Researcher: A phenylalanine on a loop of the target, an RES domain-containing protein from Alphaproteobacteria, lies among the side chains of our starting nanobody.

Target: MTAASSGGITPPTVPPPPSPLSCNLHTLTKSTVIHRIHDKRFGAIDFNPGFGNTRFAPFRVGGKFVPTAYAATSLECAIYETLYHDIEPAALFKSVYWTDLAKLVYSTVEVARDIDVAKLFTADLLKWHMVRGQLIDTPKSCYPQTQLWSPAIHGSGPTVGGMVWTSNKYDEDRAMLLFGDRVAIGDLNPLSSVDIISDPTTLQLVTDLAARSGIDIIKP

Nanobody: QVKLQESGGGLVQPGGSLRLSCASSVPISIRFDLGWYRQAPGKQRELVAGINPRGRTKYADSVKGRFTISRDDAKNTVFLQMNSLTTEDTAVYYCNAQSHYLFEFDEYWGQGTQVTVSS

Predicted structure:
């Protein structure tokens, strides 16, 4: 086993996806609960029609944006994948603003049928001659290249409903992306939604995790 | 576009004092963490002092007790009061502002102001 160590200075090269792309699949089984943190302007099962710029979205198939929804296997992972996603380790202070937190809703959603998703775990990346540092653990500057993987995964099979990986922001749990043209509204049942700043239990976890990571939550 | 303009640098004798100012072209409201960095010839730029919107400060060990950072958000200005200066403080001093938005980190630098401590 060889461990490559760098100072983090040189951005990794993201290879283009093979054509055709062959994916190993994971099944999100019926009744699985997934966790989302999202803007309060959207509902728990709303898919993003193409806004923003993330590792795997937006992307097009046949000239049209594929709607997407991110989710996580835990609330902790959802927090680090959203609210704490862009904390710069070298910043003067690790600051997060109450006014940004105030825009956010925590939703739990039940998967209403089995949904297959492509695996992007270390063992699956090895099938494509890759390591995590070439796709999952890349900086934002690599997103034009990492986003090319989304249509390739989408095109790898007609029933592939998204992708799942070990979170690079909270590596104790998994993050996922669901494709809105494969996962219908009836395939997801919203269970609960709470404004994060108004729910004492959720807010306590957010603040405990801030303390864990040395993050300052800045109030008006 | 955020522009930062330093002033107050110059030549001073050892043991003297200077007060640096940095004016921002836009409000440096509660969204900005503010700092001063310095770079001596042939050395890497180093943090001197930082201040967040709630007044929490941090200082390099070499300046603790001698330098004080402060901010006046109403005037969009950050200050560095430098006392008991030594020749080791000779450097170009840079104002820095960092903003944290959900999914975005932005950093802004001033052009720098020269501080020279010599007899």

Modeller: All structures and outcomes here are computed predictions, untested by experiment. Each round is compared with the working design, which changes only when a variant ranks higher. Substituted residues are always the nanobody's, and their contact partners the target's.

Researcher: What about p.Arg31Gln with p.Phe105Arg?

Modeller: Arg31 in CDR1 contacts Tyr97 and Thr99 and forms a salt bridge with Asp100, while Phe105 in CDR3 rests against Glu88 and Ala91. The pair ranks far lower, with no reliable binding pose. Losing either the charge pairing or the ring could explain it.

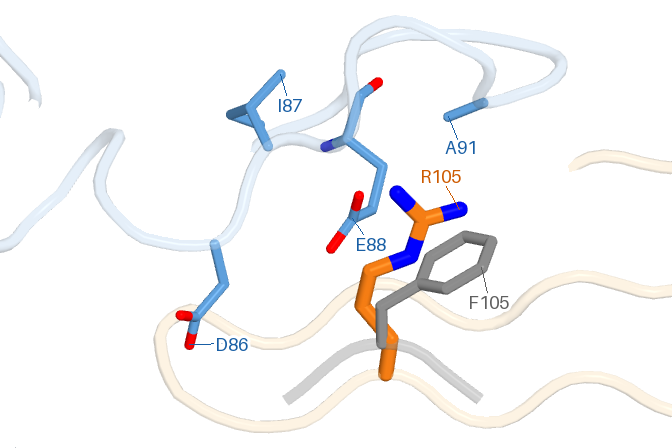
Position 105 (p.Phe105Arg) is shown near target Glu88 and Ala91, with the old side chain gray, the new orange and target residues blue. In every panel, a dashed line is a polar contact in that particular model; the text follows the consensus of the predictions, so the two can differ.

Researcher: And p.Ile30Leu with p.Asp33Arg, in CDR1?

Modeller: Ile30 contacts Tyr97 and Pro220; Asp33 touches Phe93 and hydrogen-bonds to Ser95. This ranks far lower and cannot be placed confidently. Arginine may crowd Phe93, though neither substitution is isolated.

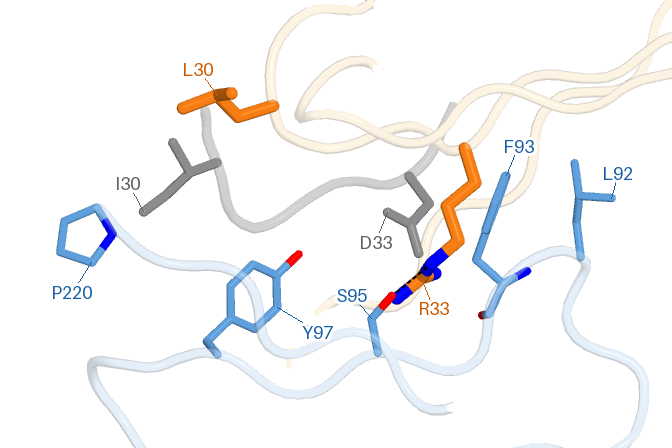
Substitutions p.Ile30Leu and p.Asp33Arg appear with target Phe93, Ser95 and Pro220.

Researcher: How about p.Asp33Lys with p.Leu102Gln?

Modeller: Asp33 has those same partners, and Leu102 in CDR3 lies against Leu83, Asp100 and Leu104. The variant ranks far lower, its pose uncertain. Charge reversal at 33 is a suspect shared with the previous round.

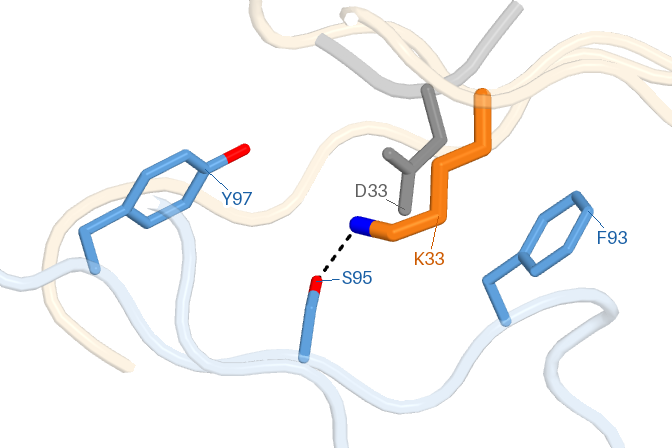
Target Phe93, Ser95 and Tyr97 are drawn around p.Asp33Lys.

Researcher: What does p.Gly50Asp do?

Modeller: Gly50 in CDR2 just grazes Leu92 and Phe93. With aspartate, the design ranks far lower. No dependable pose emerges, probably because a charged side chain fits poorly beside that hydrophobic pair.

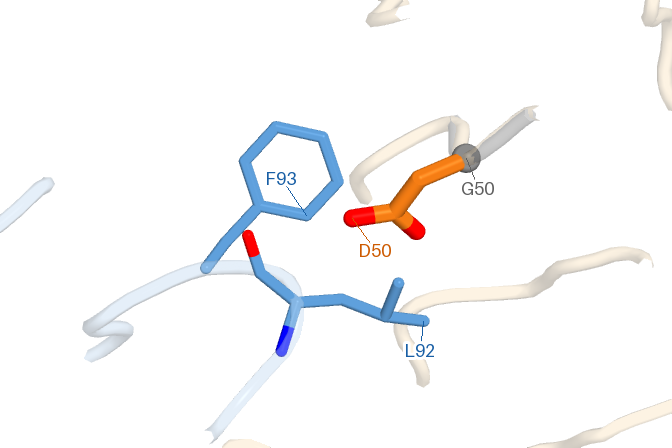
The p.Gly50Asp variant is laid onto the earlier pose beside target Leu92 and Phe93.

Researcher: And p.Phe103Gly, in CDR3?

Modeller: Phe103 leans on Thr82, with backbone hydrogen bonds to Asp86 and Lys140. Glycine ranks higher and joins the working design. It keeps the Lys140 bond, while nanobody His100 trades Tyr97 for Ile87 and the Glu88 backbone, and nanobody Ile30 loses its Tyr97 bond. Added flexibility may let the loop settle more comfortably.

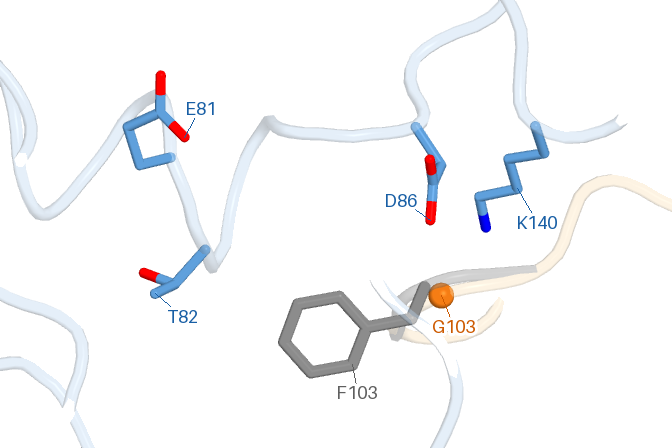
Target Thr82, Asp86 and Lys140 accompany p.Phe103Gly.

Researcher: What comes of p.Arg54Tyr with p.His100Phe?

Modeller: Arg54 in CDR2 touches Ile218, and His100 now contacts Ile87 and Glu88. Together the substitutions rank far lower, leaving the pose unresolved. Phenylalanine cannot make histidine's side-chain hydrogen bonds, which may matter, but the tyrosine could also contribute.

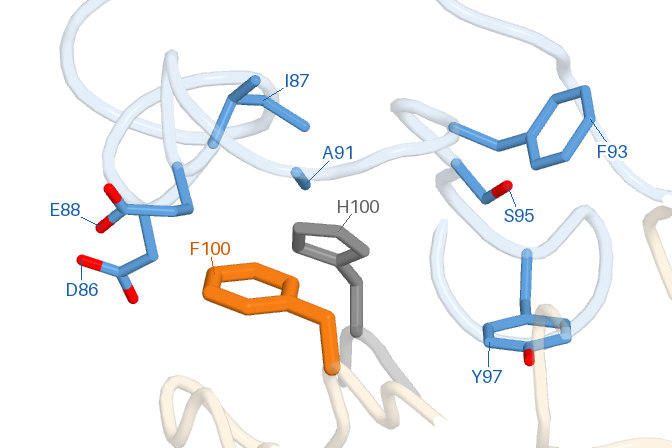
Substitution p.His100Phe appears with target Ile87, Glu88 and Tyr97.

Researcher: And p.Tyr101Glu with p.Leu102Met?

Modeller: In CDR3, Tyr101 skims Asp100, while Leu102 contacts Leu83 and Asp100. This pair ranks higher, and both are carried forward. Neither new residue holds a steady contact. Elsewhere in the nanobody, Arg54 gains a hydrogen bond to the Lys219 backbone, His100 returns from Ile87 to Tyr97, and Arg31 and Asp33 lose their bonds to Tyr97 and Ser95 respectively. The benefit may be indirect, and neither substitution alone can be credited.

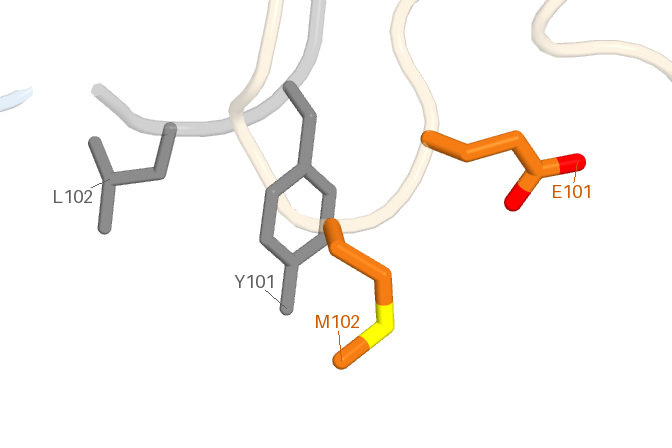
For p.Tyr101Glu and p.Leu102Met, the old binder is laid onto the new pose, with no target residue near enough to draw.

Researcher: How do p.Arg56Lys and p.His100Gln fare?

Modeller: Arg56 in CDR2 lies against Phe93 and forms a salt bridge with Asp216; His100 touches Tyr97. The variant ranks about the same and is not adopted. Both replacements preserve those contacts, suggesting that lysine's long, positive side chain can stand in for arginine's.

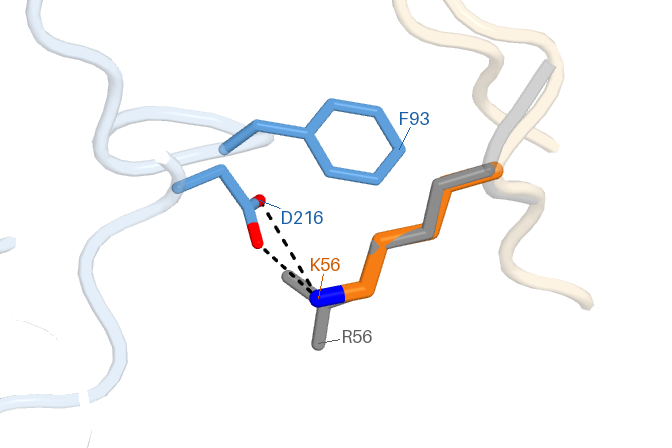
Target Phe93 and Asp216 are drawn beside p.Arg56Lys.

Researcher: What about p.Asn52Arg?

Modeller: Asn52 in CDR2 sits against Phe93. Arginine ranks far lower, without a trustworthy pose. It is plausibly too long for this spot.

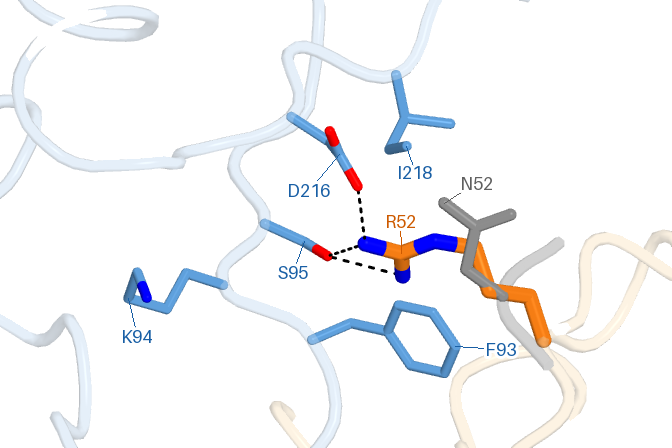
Substitution p.Asn52Arg appears with target Phe93, Lys94 and Asp216.

Researcher: And p.Lys58Arg with p.His100Phe?

Modeller: Lys58 in CDR2 hydrogen-bonds to the Leu92 backbone and touches Phe93, while His100 meets Tyr97. The result ranks far lower. Arginine keeps lysine's contacts, whereas phenylalanine only brushes Ala91, Phe93 and Tyr97. That points toward position 100 without proving it responsible.

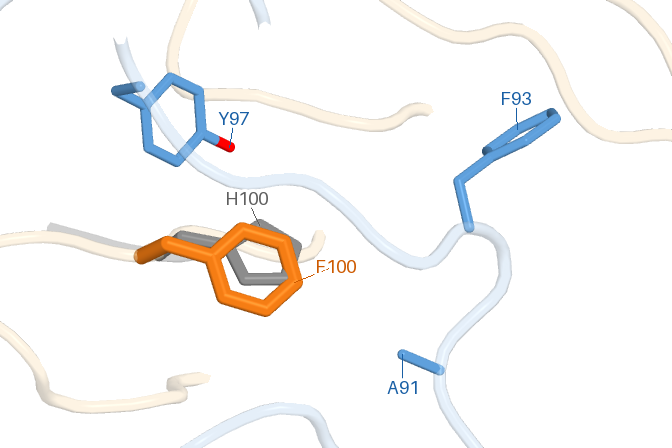
Target Ala91, Phe93 and Tyr97 accompany p.His100Phe.

Researcher: What happens with p.Phe105Glu?

Modeller: The Phe105 ring still covers Glu88 and Ala91. Its replacement ranks far lower. Glutamate ends up against Asp86, so repulsion between negative charges probably compounds the lost packing.

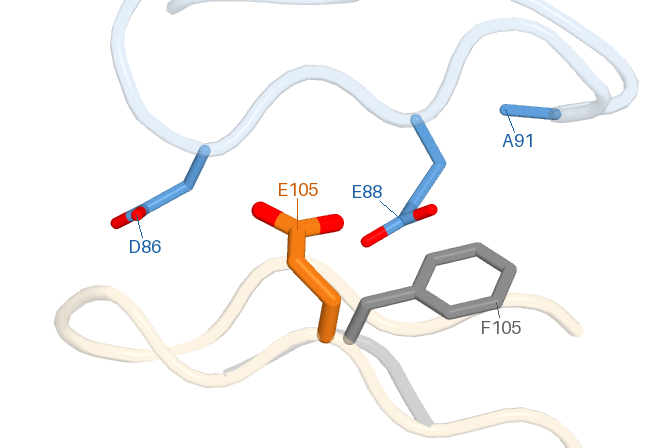
Substitution p.Phe105Glu is shown with target Asp86, Glu88 and Ala91.

Researcher: And p.His100Gln with p.Glu104Arg?

Modeller: His100 rests on Tyr97; Glu104, also in CDR3, has no consistent partner. This combination ranks lower. Glutamine only skims Ile87, Ser95 and Tyr97, and arginine finds no steady contact. Since glutamine is tolerated alongside p.Arg56Lys, the charge reversal may be disturbing the loop.

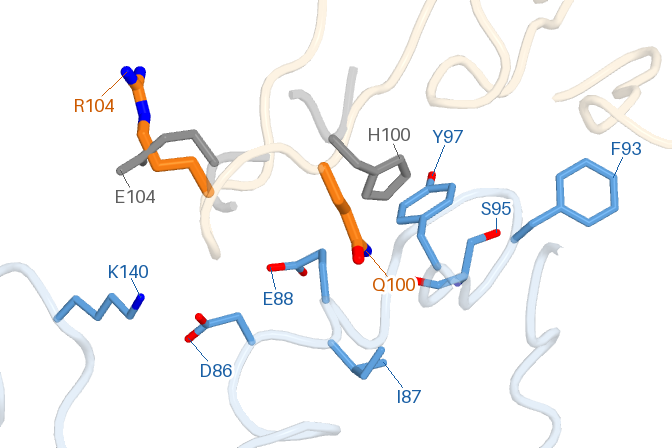
Target Ile87, Ser95 and Tyr97 appear with p.His100Gln and p.Glu104Arg.

Researcher: What if p.Asn52Arg comes with p.Arg56Lys?

Modeller: Both original residues touch Phe93, and Arg56 also pairs with Asp216. The design ranks far lower and has no convincing pose. Arginine at 52 does this alone, making it the likelier cause.

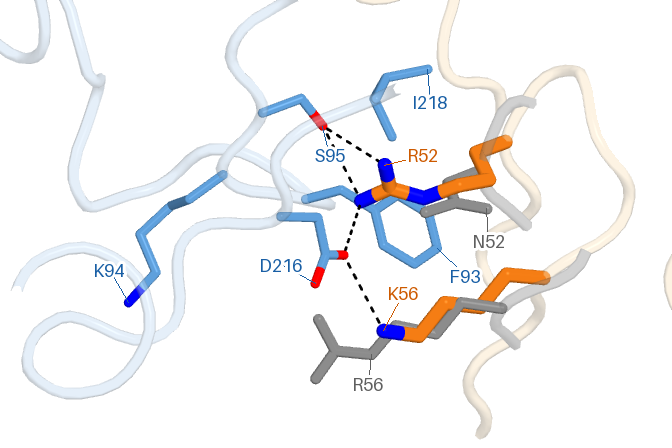
Substitutions p.Asn52Arg and p.Arg56Lys are drawn near target Phe93 and Asp216.

Researcher: How about p.Asp33Glu with p.Ile51Phe?

Modeller: Asp33 now lies against Leu92 and Phe93, while Ile51 in CDR2 hardly reaches Phe93. The pair ranks far lower. Glutamate touches Phe93 and hydrogen-bonds to Ser95 and Tyr97, phenylalanine makes only glancing contact, and nanobody Arg54 loses its Lys219 bond. These contacts do not clearly explain so large a drop.

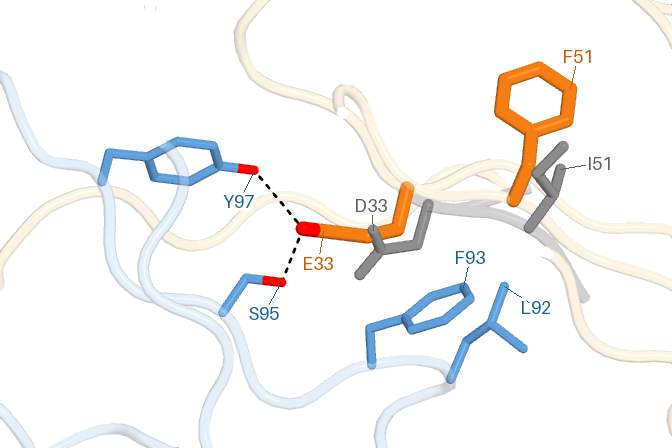
Target Phe93, Ser95 and Tyr97 accompany p.Asp33Glu and p.Ile51Phe.

Researcher: And p.Arg56Ile?

Modeller: Arg56 spans Phe93 and Asp216. With isoleucine there, the variant ranks far lower. It scarcely reaches either partner, and the salt bridge disappears. Given the result with lysine, length and positive charge seem to matter.

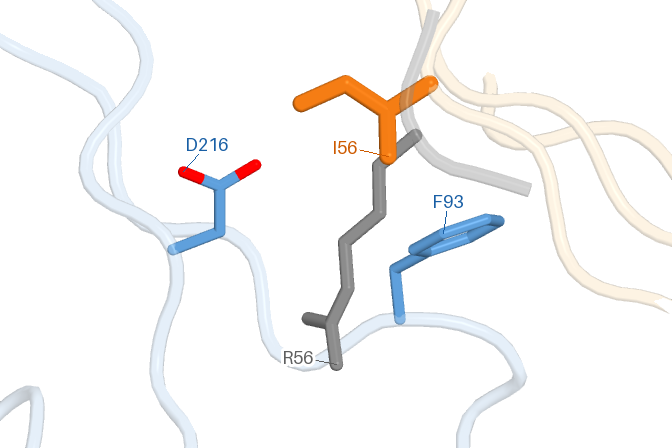
Substitution p.Arg56Ile appears beside target Phe93 and Asp216.

Researcher: What of p.Gly35Tyr with p.Asn52Pro?

Modeller: Gly35 in CDR1 grazes Leu92, and Asn52 meets Phe93. This ranks far lower, with no reliable placement. Tyrosine might crowd Leu92, or proline might distort CDR2.

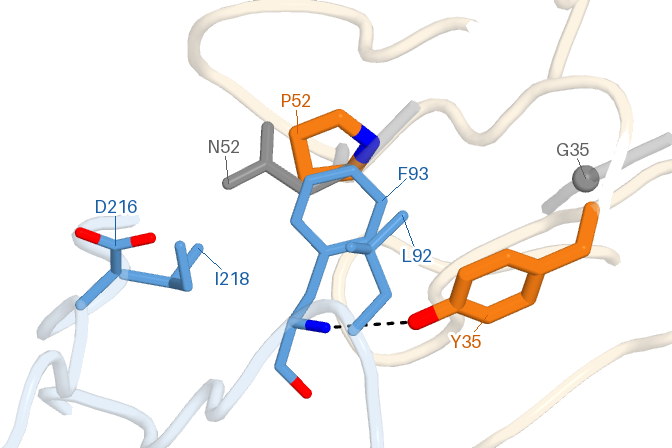
Target Leu92 and Phe93 are drawn with p.Gly35Tyr and p.Asn52Pro.

Researcher: Which design is best overall?

Modeller: The one carrying p.Tyr101Glu, p.Leu102Met and p.Phe103Gly. It ranks far higher than the start, with a confidently predicted interface.

Its sequence: QVKLQESGGGLVQPGGSLRLSCASSVPISIRFDLGWYRQAPGKQRELVAGINPRGRTKYADSVKGRFTISRDDAKNTVFLQMNSLTTEDTAVYYCNAQSHEMGEFDEYWGQGTQVTVSS

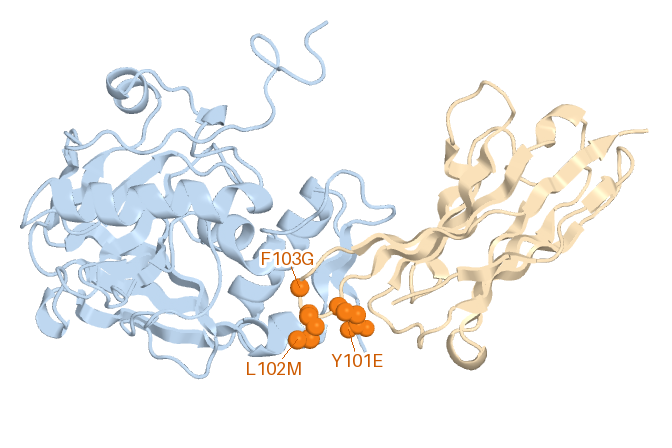
The whole final complex shows the target pale blue, the nanobody pale orange and the changed side chains as orange spheres.

Researcher: So what does this target want from a binder?

Modeller: The predictions favor a close fit around target Leu92 and Phe93, supplied by nanobody Asp33, Leu47, Asn52, Arg56, Lys58 and Gln98, with the last two hydrogen-bonding to the Leu92 backbone. They favor long, positive side chains at nanobody positions 31 and 56, facing target Asp100 and Asp216. Nanobody Phe105 covers Glu88 and Ala91, histidine or perhaps glutamine at 100 suits Tyr97, and nanobody Pro53 and Arg54 meet Ile218 and the Lys219 backbone.

The gains come at nanobody positions 101 to 103, which end up without steady contacts, so loop shape may matter more there than direct packing. The predictions argue against aspartate at 50, arginine at 52, isoleucine at 56 and glutamate at 105. Less certainly, because the evidence comes from paired substitutions, they also disfavor longer side chains at 33 and phenylalanine at 100.